User: Which surface does this antibody Fv cover on its target, the C-terminal domain of a probable glutathione S-transferase from Coccidioides immitis?

Target: NPVARAHVRTICNIIACDVQPVTNLKIQKKVKALDGDPTVWSRDLATQGFGAVEKLLELSAGRFCVGDEITLADVCLVPAVWAAERVGMDLARFPITKRVFEEMLKEEAVQKAHWQKQEDTPE

Starting design: VH: QVQLVQSGAEVKKPGASVKVSCKASGYTFTKYIMHWVRQAPGQGLEWMGYIFVGIGYTSYHQNFKDRVTMTRDTSISTAYMELSRLRSDDTAVYYCARESKRTTGSDAFDIWGQGTTVTVSS VL: DIVMSQSPSSLSASVGDRVTITCKSSQSITYIKSGKNQLAWYQQKPGKSPKLLIYWASNRQSGVPDRFSGSGSGTDFTLTISSLQPEDFATYYCQQTFNGFTFGQGTKLEIK

Predicted starting complex, target first:
């Protein structure tokens, strides 16, 4: 239980402290101002952050990020993966992250949040 | 009752594309995941990928991700699988299969379509 | 991919026989806390689509005769048919659903 809570906090901290602050709009604008590509910047740093998350999941994951129960780590993971994919991160490089993300997509609450942000678009 | 009815057999030349349809009835189409599985003549079952019907999210097996596209039209309760740049070893029966809900079972495939034979020959 | 290996590849048996088919995964497919085994068994008759028999390694799908049973955990799983019937002539597949959805290569059961 205490070890599981530590894993949850660590995964959340990587997302909140190492990925989101260096890929946000304010930083993207600075990258563009320095004649860089903000999408490439965001992709590279998200990839680096999820590399760290993947290594932690090798230790903690079961059905979800930490064991077989949904925790805050899973809740943090889902929107972070969505954002990373929008900038072209290859989720296939992180198979445990990919599996857990896809398990979370099966949850009705996650589907409703995604549905409300996107119009129903037949393909 | 609950069923999946697939489109009819197709004959294609190498390099072409094929789009197989799978019409669902008897259940709420948008609440389930639809899988696609193929079976070459005399061979076993090969999982190709799935689509979360309600949100349109797809996940493809690595062997197919460059050539397969899975879509759906929720207004007619129909899922689609399109395979491009066909080659002779794509000759197979293609199945759609519904994943059972977590509350009523496992991630197993509880309802299957009748299969669609796709033949790729020069 | 998690590799699923079935044995035997084929077998022949008489009506009334007890038949056991095994399936081995290249890594554990059991969830840590729940103990749920992410393993399904399917029956496929010639010219027909597969039919789900067993989910979670040991749970019989609705409508499946009680002569079909499954067991195992971790990496080693079995499907048992306790008294073989003529309609059980088919090919049987295991499938892992732990990471991906890979099938075993199949076991063809012939009834004399």
């Amino acid at each position: 239980n205490p070890v599981a809570r530590a894993h949850v906090r660590t995964i959340c901290n990587i997302i909140a402290c190492d990925v989101q602050p260096v890929t946000n709009l304010k930083i993207q604008k600075k990258v563009k101002a320095l004649d860089g590509d903000p999408t490439v910047w965001s992709r590279d740093l998200a990839t680096q952050g999820f590399g760290a998350v993947e290594k932690l999941l090798e230790l903690s994951a079961g059905r979800f990020c930490v064991g077989d129960e949904i925790t805050l780590a899973d809740v943090c993971l889902v929107p972070a993966v969505w954002a990373a994919e929008r900038v072209g991160m290859d989720l296939a490089r992180f198979p445990i992250t990919k599996r857990v993300f896809e398990e979370m997509l099966k949850e009705e609450a996650v589907q409703k949040a995604h549905w409300q942000k996107q119009e129903d678009t037949p393909e | 009752q609950v069923q999946l009815v697939q489109s009819g057999a197709e004959v294609k030349k190498p390099g072409a594309s094929v789009k197989v349809s799978c019409k669902a009835s008897g259940y709420t189409f948008t609440k389930y995941i639809m899988h696609w599985v193929r079976q070459a003549p005399g061979q076993g079952l090969e999982w190709m990928g799935y689509i979360f019907v309600g949100i349109g999210y797809t996940s493809y097996h690595q062997n197919f991700k460059d050539r397969v596209t899975m879509t759906r039209d929720t207004s007619i309760s129909t899922a689609y699988m399109e395979l491009s740049r066909l080659r002779s070893d794509d000759t197979a029966v293609y199945y759609c299969a519904r994943e059972s809900k977590r509350t009523t079972g496992s991630d197993a495939f509880d309802i299957w379509g009748q299969g669609t034979t796709v033949t790729v020959s020069s | 991919d998690i590799v699923m290996s079935q044995s035997p590849s084929s077998l022949s048996a008489s009506v009334g026989d007890r038949v056991t088919i095994t399936c081995k995964s290249s890594q554990s497919i059991t969830y840590i806390k729940s103990g749920k085994n992410q393993l399904a068994w399917y029956q496929q008759k010639p010219g027909k689509s597969p039919k789900l028999l067993i989910y979670w390694a040991s749970n019989r799908q609705s409508g499946v005769p009680d002569r079909f049973s499954g067991s195992g955990s971790g990496t080693d799983f079995t499907l048992t048919i306790s008294s073989l019937q003529p309609e059980d002539f088919a090919t049987y597949y295991c499938q892992q659903t732990f990471n991906g959805f890979t099938f075993g290569q199949g076991t063809k059961l012939e009834i004399k």

Expert: It covers a charged helical face bearing Arg99, Glu102, Glu103 and Lys106, and a neighbouring loop bearing Arg63 and Asp68. The structures and binding effects discussed here are all computed predictions, not measurements.

H: and L: mark the binder's heavy and light chains, and unprefixed residues belong to the target. Numbering is sequential along each chain.

User: Does combining H:p.Gly54Met, H:p.Ile55Ala, H:p.Ser59Tyr and L:p.Phe98Asn improve affinity?

Expert: No, predicted affinity drops sharply, and the binder cannot be placed reliably. In the starting CDR-H2, H:Ile55 rests against Gln111 and His114, while H:Ser59 hydrogen-bonds to Lys98 and Glu102. Shrinking one and enlarging the other may spoil that fit, but no single mutation can be blamed. The start remains the working design.

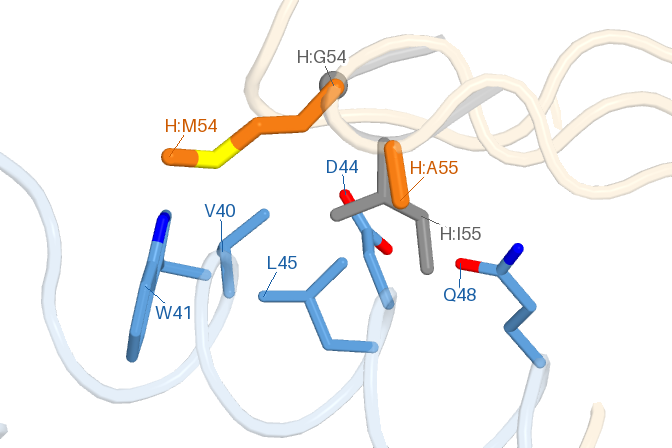
H:p.Ile55Ala and H:p.Gly54Met near Trp41, Asp44 and Leu45, with the old binder laid onto the new pose, old side chains gray, new ones orange and target residues blue. The close-ups each come from a single predicted structure, whose polar contacts are dashed; the discussion ignores those that don't recur across predictions.

User: Would I regret ordering H:p.Phe109Met with L:p.Lys33Gly?

Expert: Not really; predicted binding is about the same, so neither is kept. In CDR-L1, L:Lys33 touches Asp68 and bonds to it through the backbone. The pose shifts, and glycine bonds to the backbone of Ala61 instead, perhaps an even trade. Neither residue at H:109 makes a lasting contact.

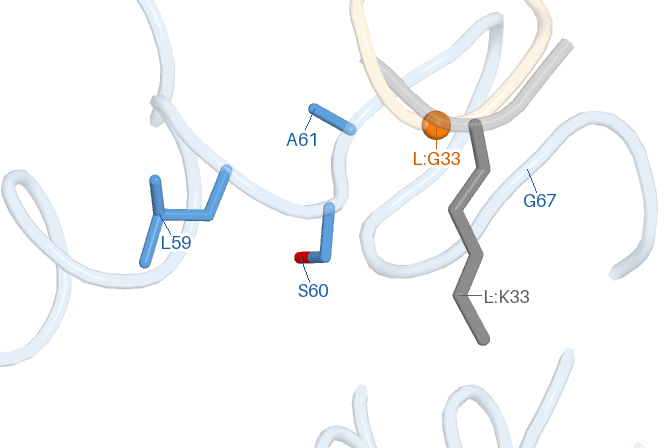
L:p.Lys33Gly near Ser60, Ala61 and Gly67, with the old binder laid onto the new pose.

User: Characterise the binding outcome of L:p.Ile32Asn with L:p.Ser34Tyr.

Expert: Essentially unchanged binding is predicted, and the working design stays. L:Asn32 offers Asp68 a side-chain hydrogen bond in place of a backbone one, while L:Tyr34 and L:Lys33 let go of it. New heavy-chain contacts may offset that loss.

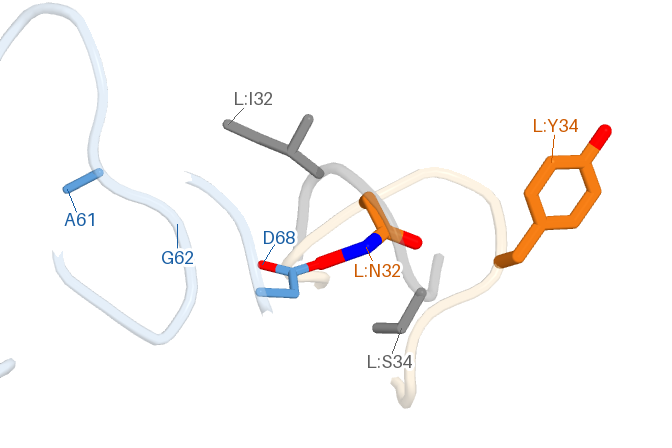
L:p.Ile32Asn and L:p.Ser34Tyr with Ala61, Gly62 and Asp68.

User: Do H:p.Ile33Val, H:p.Asp107Asn, L:p.Lys33Gly and L:p.Asn99Leu together improve affinity?

Expert: Yes, predicted affinity improves greatly, and this variant becomes the working design. In CDR-L3, L:Asn99 lies against Arg99 alone, whereas leucine also reaches the nonpolar Pro95 and Ile96. In CDR-H3, H:Asp107 pairs with Lys106 but sits near the like-charged Glu103. Neutral asparagine gives up the salt bridge and hydrogen-bonds to Glu103.

H:Val33 keeps the contact with Lys106, and L:Gly33 releases Asp68, which the L:Ser34 side chain now engages. Better hydrophobic packing and less repulsion are plausible causes, though this variant cannot separate them.

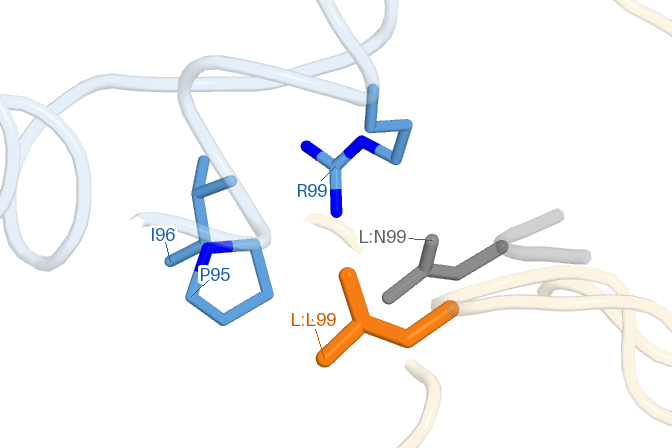
L:p.Asn99Leu with Pro95, Ile96 and Arg99.

User: Would I regret ordering H:p.Val33Ile, H:p.Gly105His, L:p.Gly33Gln and L:p.Leu99Asn together?

Expert: Probably; predicted binding gets far worse, so none is kept. L:Asn99 loses Ile96 and only grazes Pro95 and Arg99, and the bond from H:Asn107 to Glu103 disappears. H:Ile33 still meets Lys106. Closer contacts from H:His105 to Arg63 and L:Gln33 to Gly67 apparently do not compensate.

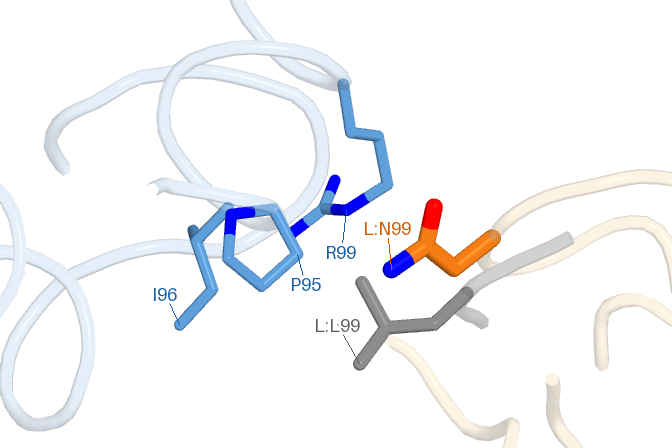
L:p.Leu99Asn with Pro95, Ile96 and Arg99.

User: Characterise the binding outcome of L:p.Leu99Lys alone.

Expert: Severely impaired binding is predicted, so leucine stays. Lysine merely brushes Pro95, the pose shifts, and H:Tyr57 loses its packing against Phe101 and Glu102. A positive charge probably suits neither the nonpolar patch nor the adjacent Arg99.

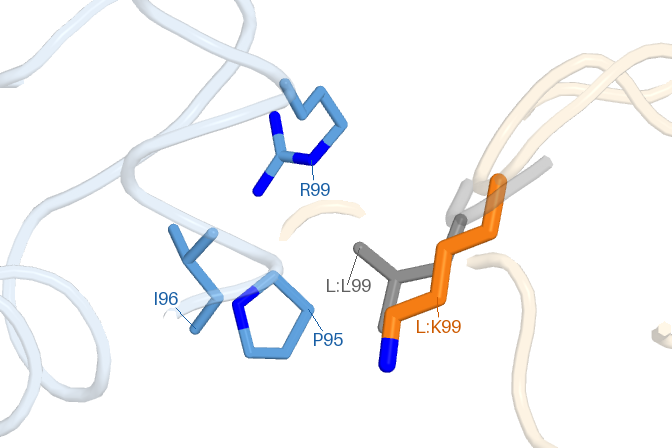
L:p.Leu99Lys with Pro95, Ile96 and Arg99.

User: Does H:p.Thr104Asn with H:p.Asn107Tyr improve affinity?

Expert: No, predicted affinity is steady, and neither is adopted. H:Tyr107 keeps the hydrogen bond to Glu103 and adds packing there, suggesting room for a larger neutral donor. Elsewhere, contacts come and go, with H:Glu99 losing its salt bridge to Lys106. H:104 has no stable contact either way.

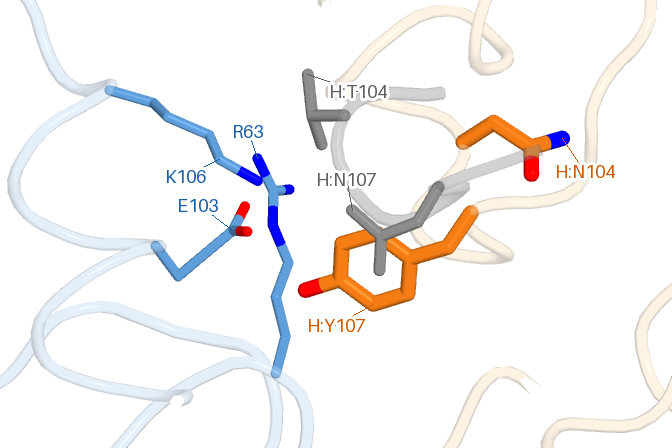
H:p.Asn107Tyr and H:p.Thr104Asn with Arg63, Glu103 and Lys106.

User: Is L:p.Leu99Tyr something I'd regret ordering?

Expert: Probably; predicted binding gets worse, and leucine stays. Tyrosine holds on to Pro95 but loses Ile96 and Arg99. Its flat ring seems to fit this patch less well than a branched aliphatic side chain, though it costs less than lysine.

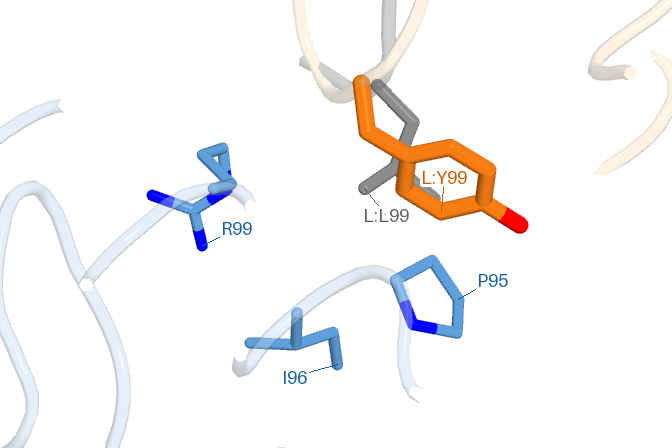
L:p.Leu99Tyr with Pro95, Ile96 and Arg99.

User: Characterise the binding outcome of H:p.Tyr57Phe with L:p.Gly33Lys.

Expert: Modelled binding is about the same, so the working design stands. In CDR-H2, H:Phe57 loses the hydrogen bond to Glu102 but still lies across Phe101, Glu102 and Leu105. The ring may matter more than the hydroxyl, although new contacts from L:Lys33 to Ser60 and Gly67 could mask a cost.

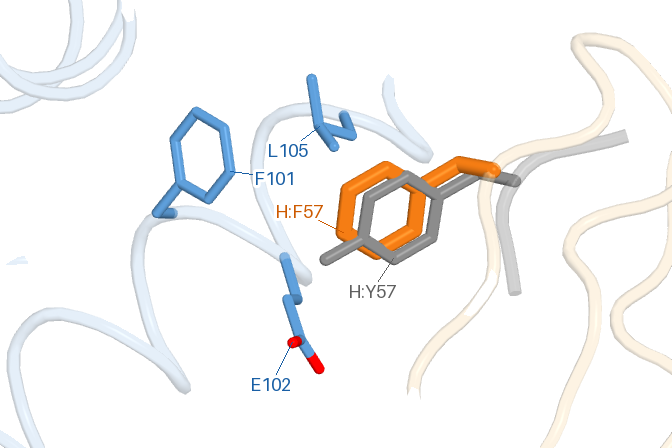
H:p.Tyr57Phe with Phe101, Glu102 and Leu105.

User: Does H:p.Lys31Asn improve affinity?

Expert: Yes, predicted affinity improves, and the mutation joins the working design. Neither residue at this CDR-H1 position touches the target consistently, so direct contacts do not explain the gain. It may be indirect: H:Thr104 now meets Arg63, and L:Tyr31 hydrogen-bonds to Arg99.

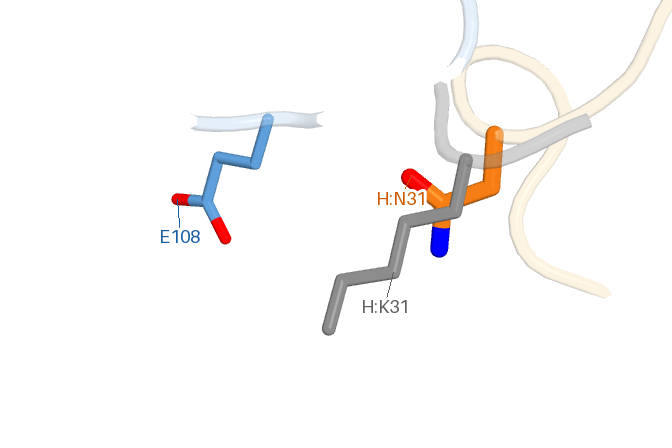
H:p.Lys31Asn with Glu108.

User: Would I regret ordering H:p.Tyr57Met, H:p.Gly105Trp, H:p.Asn107Leu and L:p.Ser34Leu together?

Expert: Probably; predicted binding gets far worse, with no trustworthy pose, and the variant is dropped. It removes the side chains that hydrogen-bond to Glu102, Glu103 and Asp68, and puts a bulky tryptophan where glycine skims Arg63. Any of these could contribute.

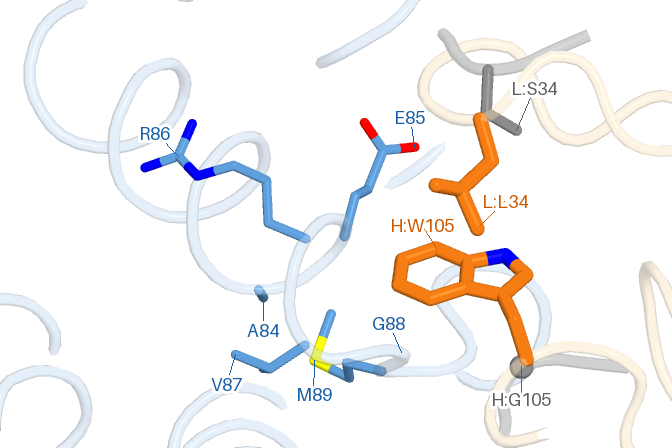
H:p.Gly105Trp and L:p.Ser34Leu near Glu85, Arg86 and Val87, with the old binder laid onto the new pose.

User: Characterise the binding outcome of H:p.Lys101Asp.

Expert: Essentially unchanged binding is expected, so lysine stays. The pose shifts, but neither side chain at this CDR-H3 position engages the target steadily, which may be why reversing the charge matters little.

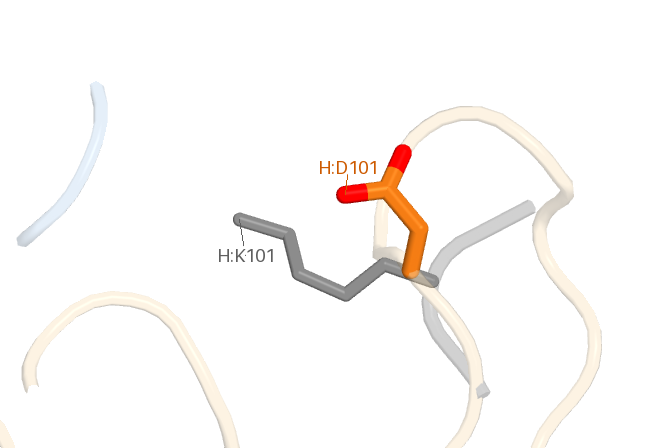
H:p.Lys101Asp, with no target residue close enough to draw.

User: Does H:p.Phe52Ile with L:p.Asn59Thr improve affinity?

Expert: Yes, predicted affinity improves, and both enter the working design. In CDR-H2, H:Ile52 rests against Leu105 and Lys106 just as phenylalanine does. H:Tyr50 now also reaches Lys106, and the H:Arg102 backbone bonds to Arg63. The smaller side chain may let its neighbours settle closer, but L:Thr59 in CDR-L2 could contribute despite making no regular contact.

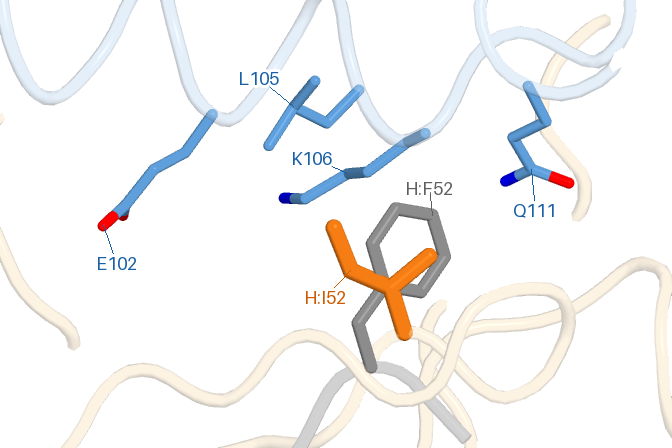
H:p.Phe52Ile with Glu102, Leu105, Lys106 and Gln111.

User: Would I regret ordering L:p.Tyr31Phe with L:p.Gly33Gln?

Expert: Not really; predicted binding is about the same, and neither is kept. L:Phe31 loses the hydrogen bond to Arg99 but keeps the ring against Gly62, Arg63 and Arg99, while L:Gln33 reaches Gly67. This hydroxyl also looks dispensable, at least in this pairing.

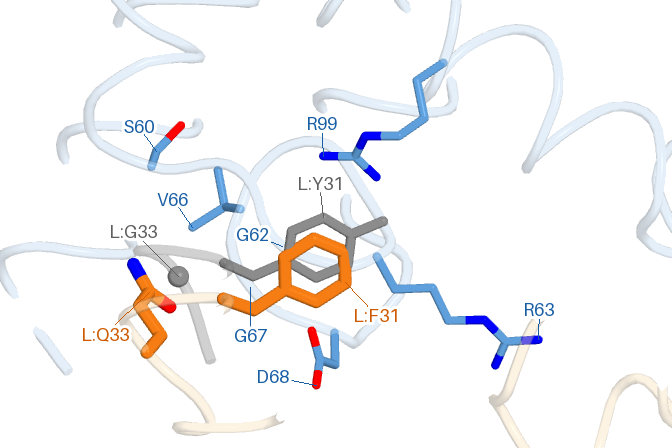
L:p.Tyr31Phe and L:p.Gly33Gln with Gly62, Arg63, Gly67 and Arg99.

User: Characterise the binding outcome of H:p.Thr103Asp with L:p.Phe98Tyr.

Expert: Binding is predicted to stay level, so neither is adopted. L:98 bonds to Arg99 through its backbone, which either aromatic residue can supply. H:103 has no persistent contact before or after.

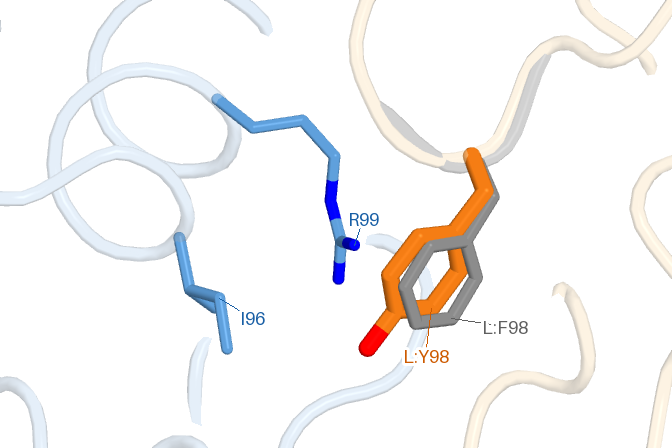
L:p.Phe98Tyr with Ile96 and Arg99.

User: Which design ranks best overall?

Expert: The working design carrying H:p.Lys31Asn, H:p.Ile33Val, H:p.Phe52Ile, H:p.Asp107Asn, L:p.Lys33Gly, L:p.Asn59Thr and L:p.Asn99Leu. It is predicted to bind far better than the start, with a confidently modelled interface.

Final design: VH: QVQLVQSGAEVKKPGASVKVSCKASGYTFTNYVMHWVRQAPGQGLEWMGYIIVGIGYTSYHQNFKDRVTMTRDTSISTAYMELSRLRSDDTAVYYCARESKRTTGSNAFDIWGQGTTVTVSS VL: DIVMSQSPSSLSASVGDRVTITCKSSQSITYIGSGKNQLAWYQQKPGKSPKLLIYWASTRQSGVPDRFSGSGSGTDFTLTISSLQPEDFATYYCQQTFLGFTFGQGTKLEIK

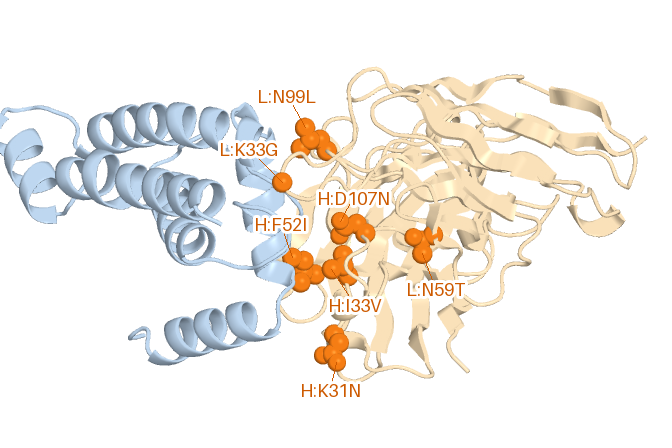
The whole final complex, with the target pale blue, the binder pale orange and side chains that differ from the start as orange spheres.

User: What does this target want from a binder?

Expert: Most clearly, the predictions favor leucine at L:99, against Pro95, Ile96 and Arg99. Further along the helix, they favor an aromatic ring at H:57 over Phe101 and Leu105, compact hydrophobic side chains at H:33 and H:52 beside Lys106, and a neutral hydrogen-bond donor at H:107 facing Glu103. Those latter preferences rest on combined mutations and are less certain. Asparagine is preferred to lysine at H:31, without a direct contact to explain it.

Polar contacts surround this packing: H:Tyr50 and H:Ser59 bond to Glu102, H:Glu99 pairs with Lys106, and H:Arg102 with Glu103 and Glu107. At the target's loop, a ring at L:31 covers Gly62 and Arg63, while L:Ser34 and L:Lys36 hold Asp68.

The predictions argue against lysine or tyrosine at L:99, and probably asparagine too. They also disfavor, at least in the combinations tried, reshaping several CDR-H2 positions at once or exchanging several hydrogen-bonding side chains for hydrophobic ones.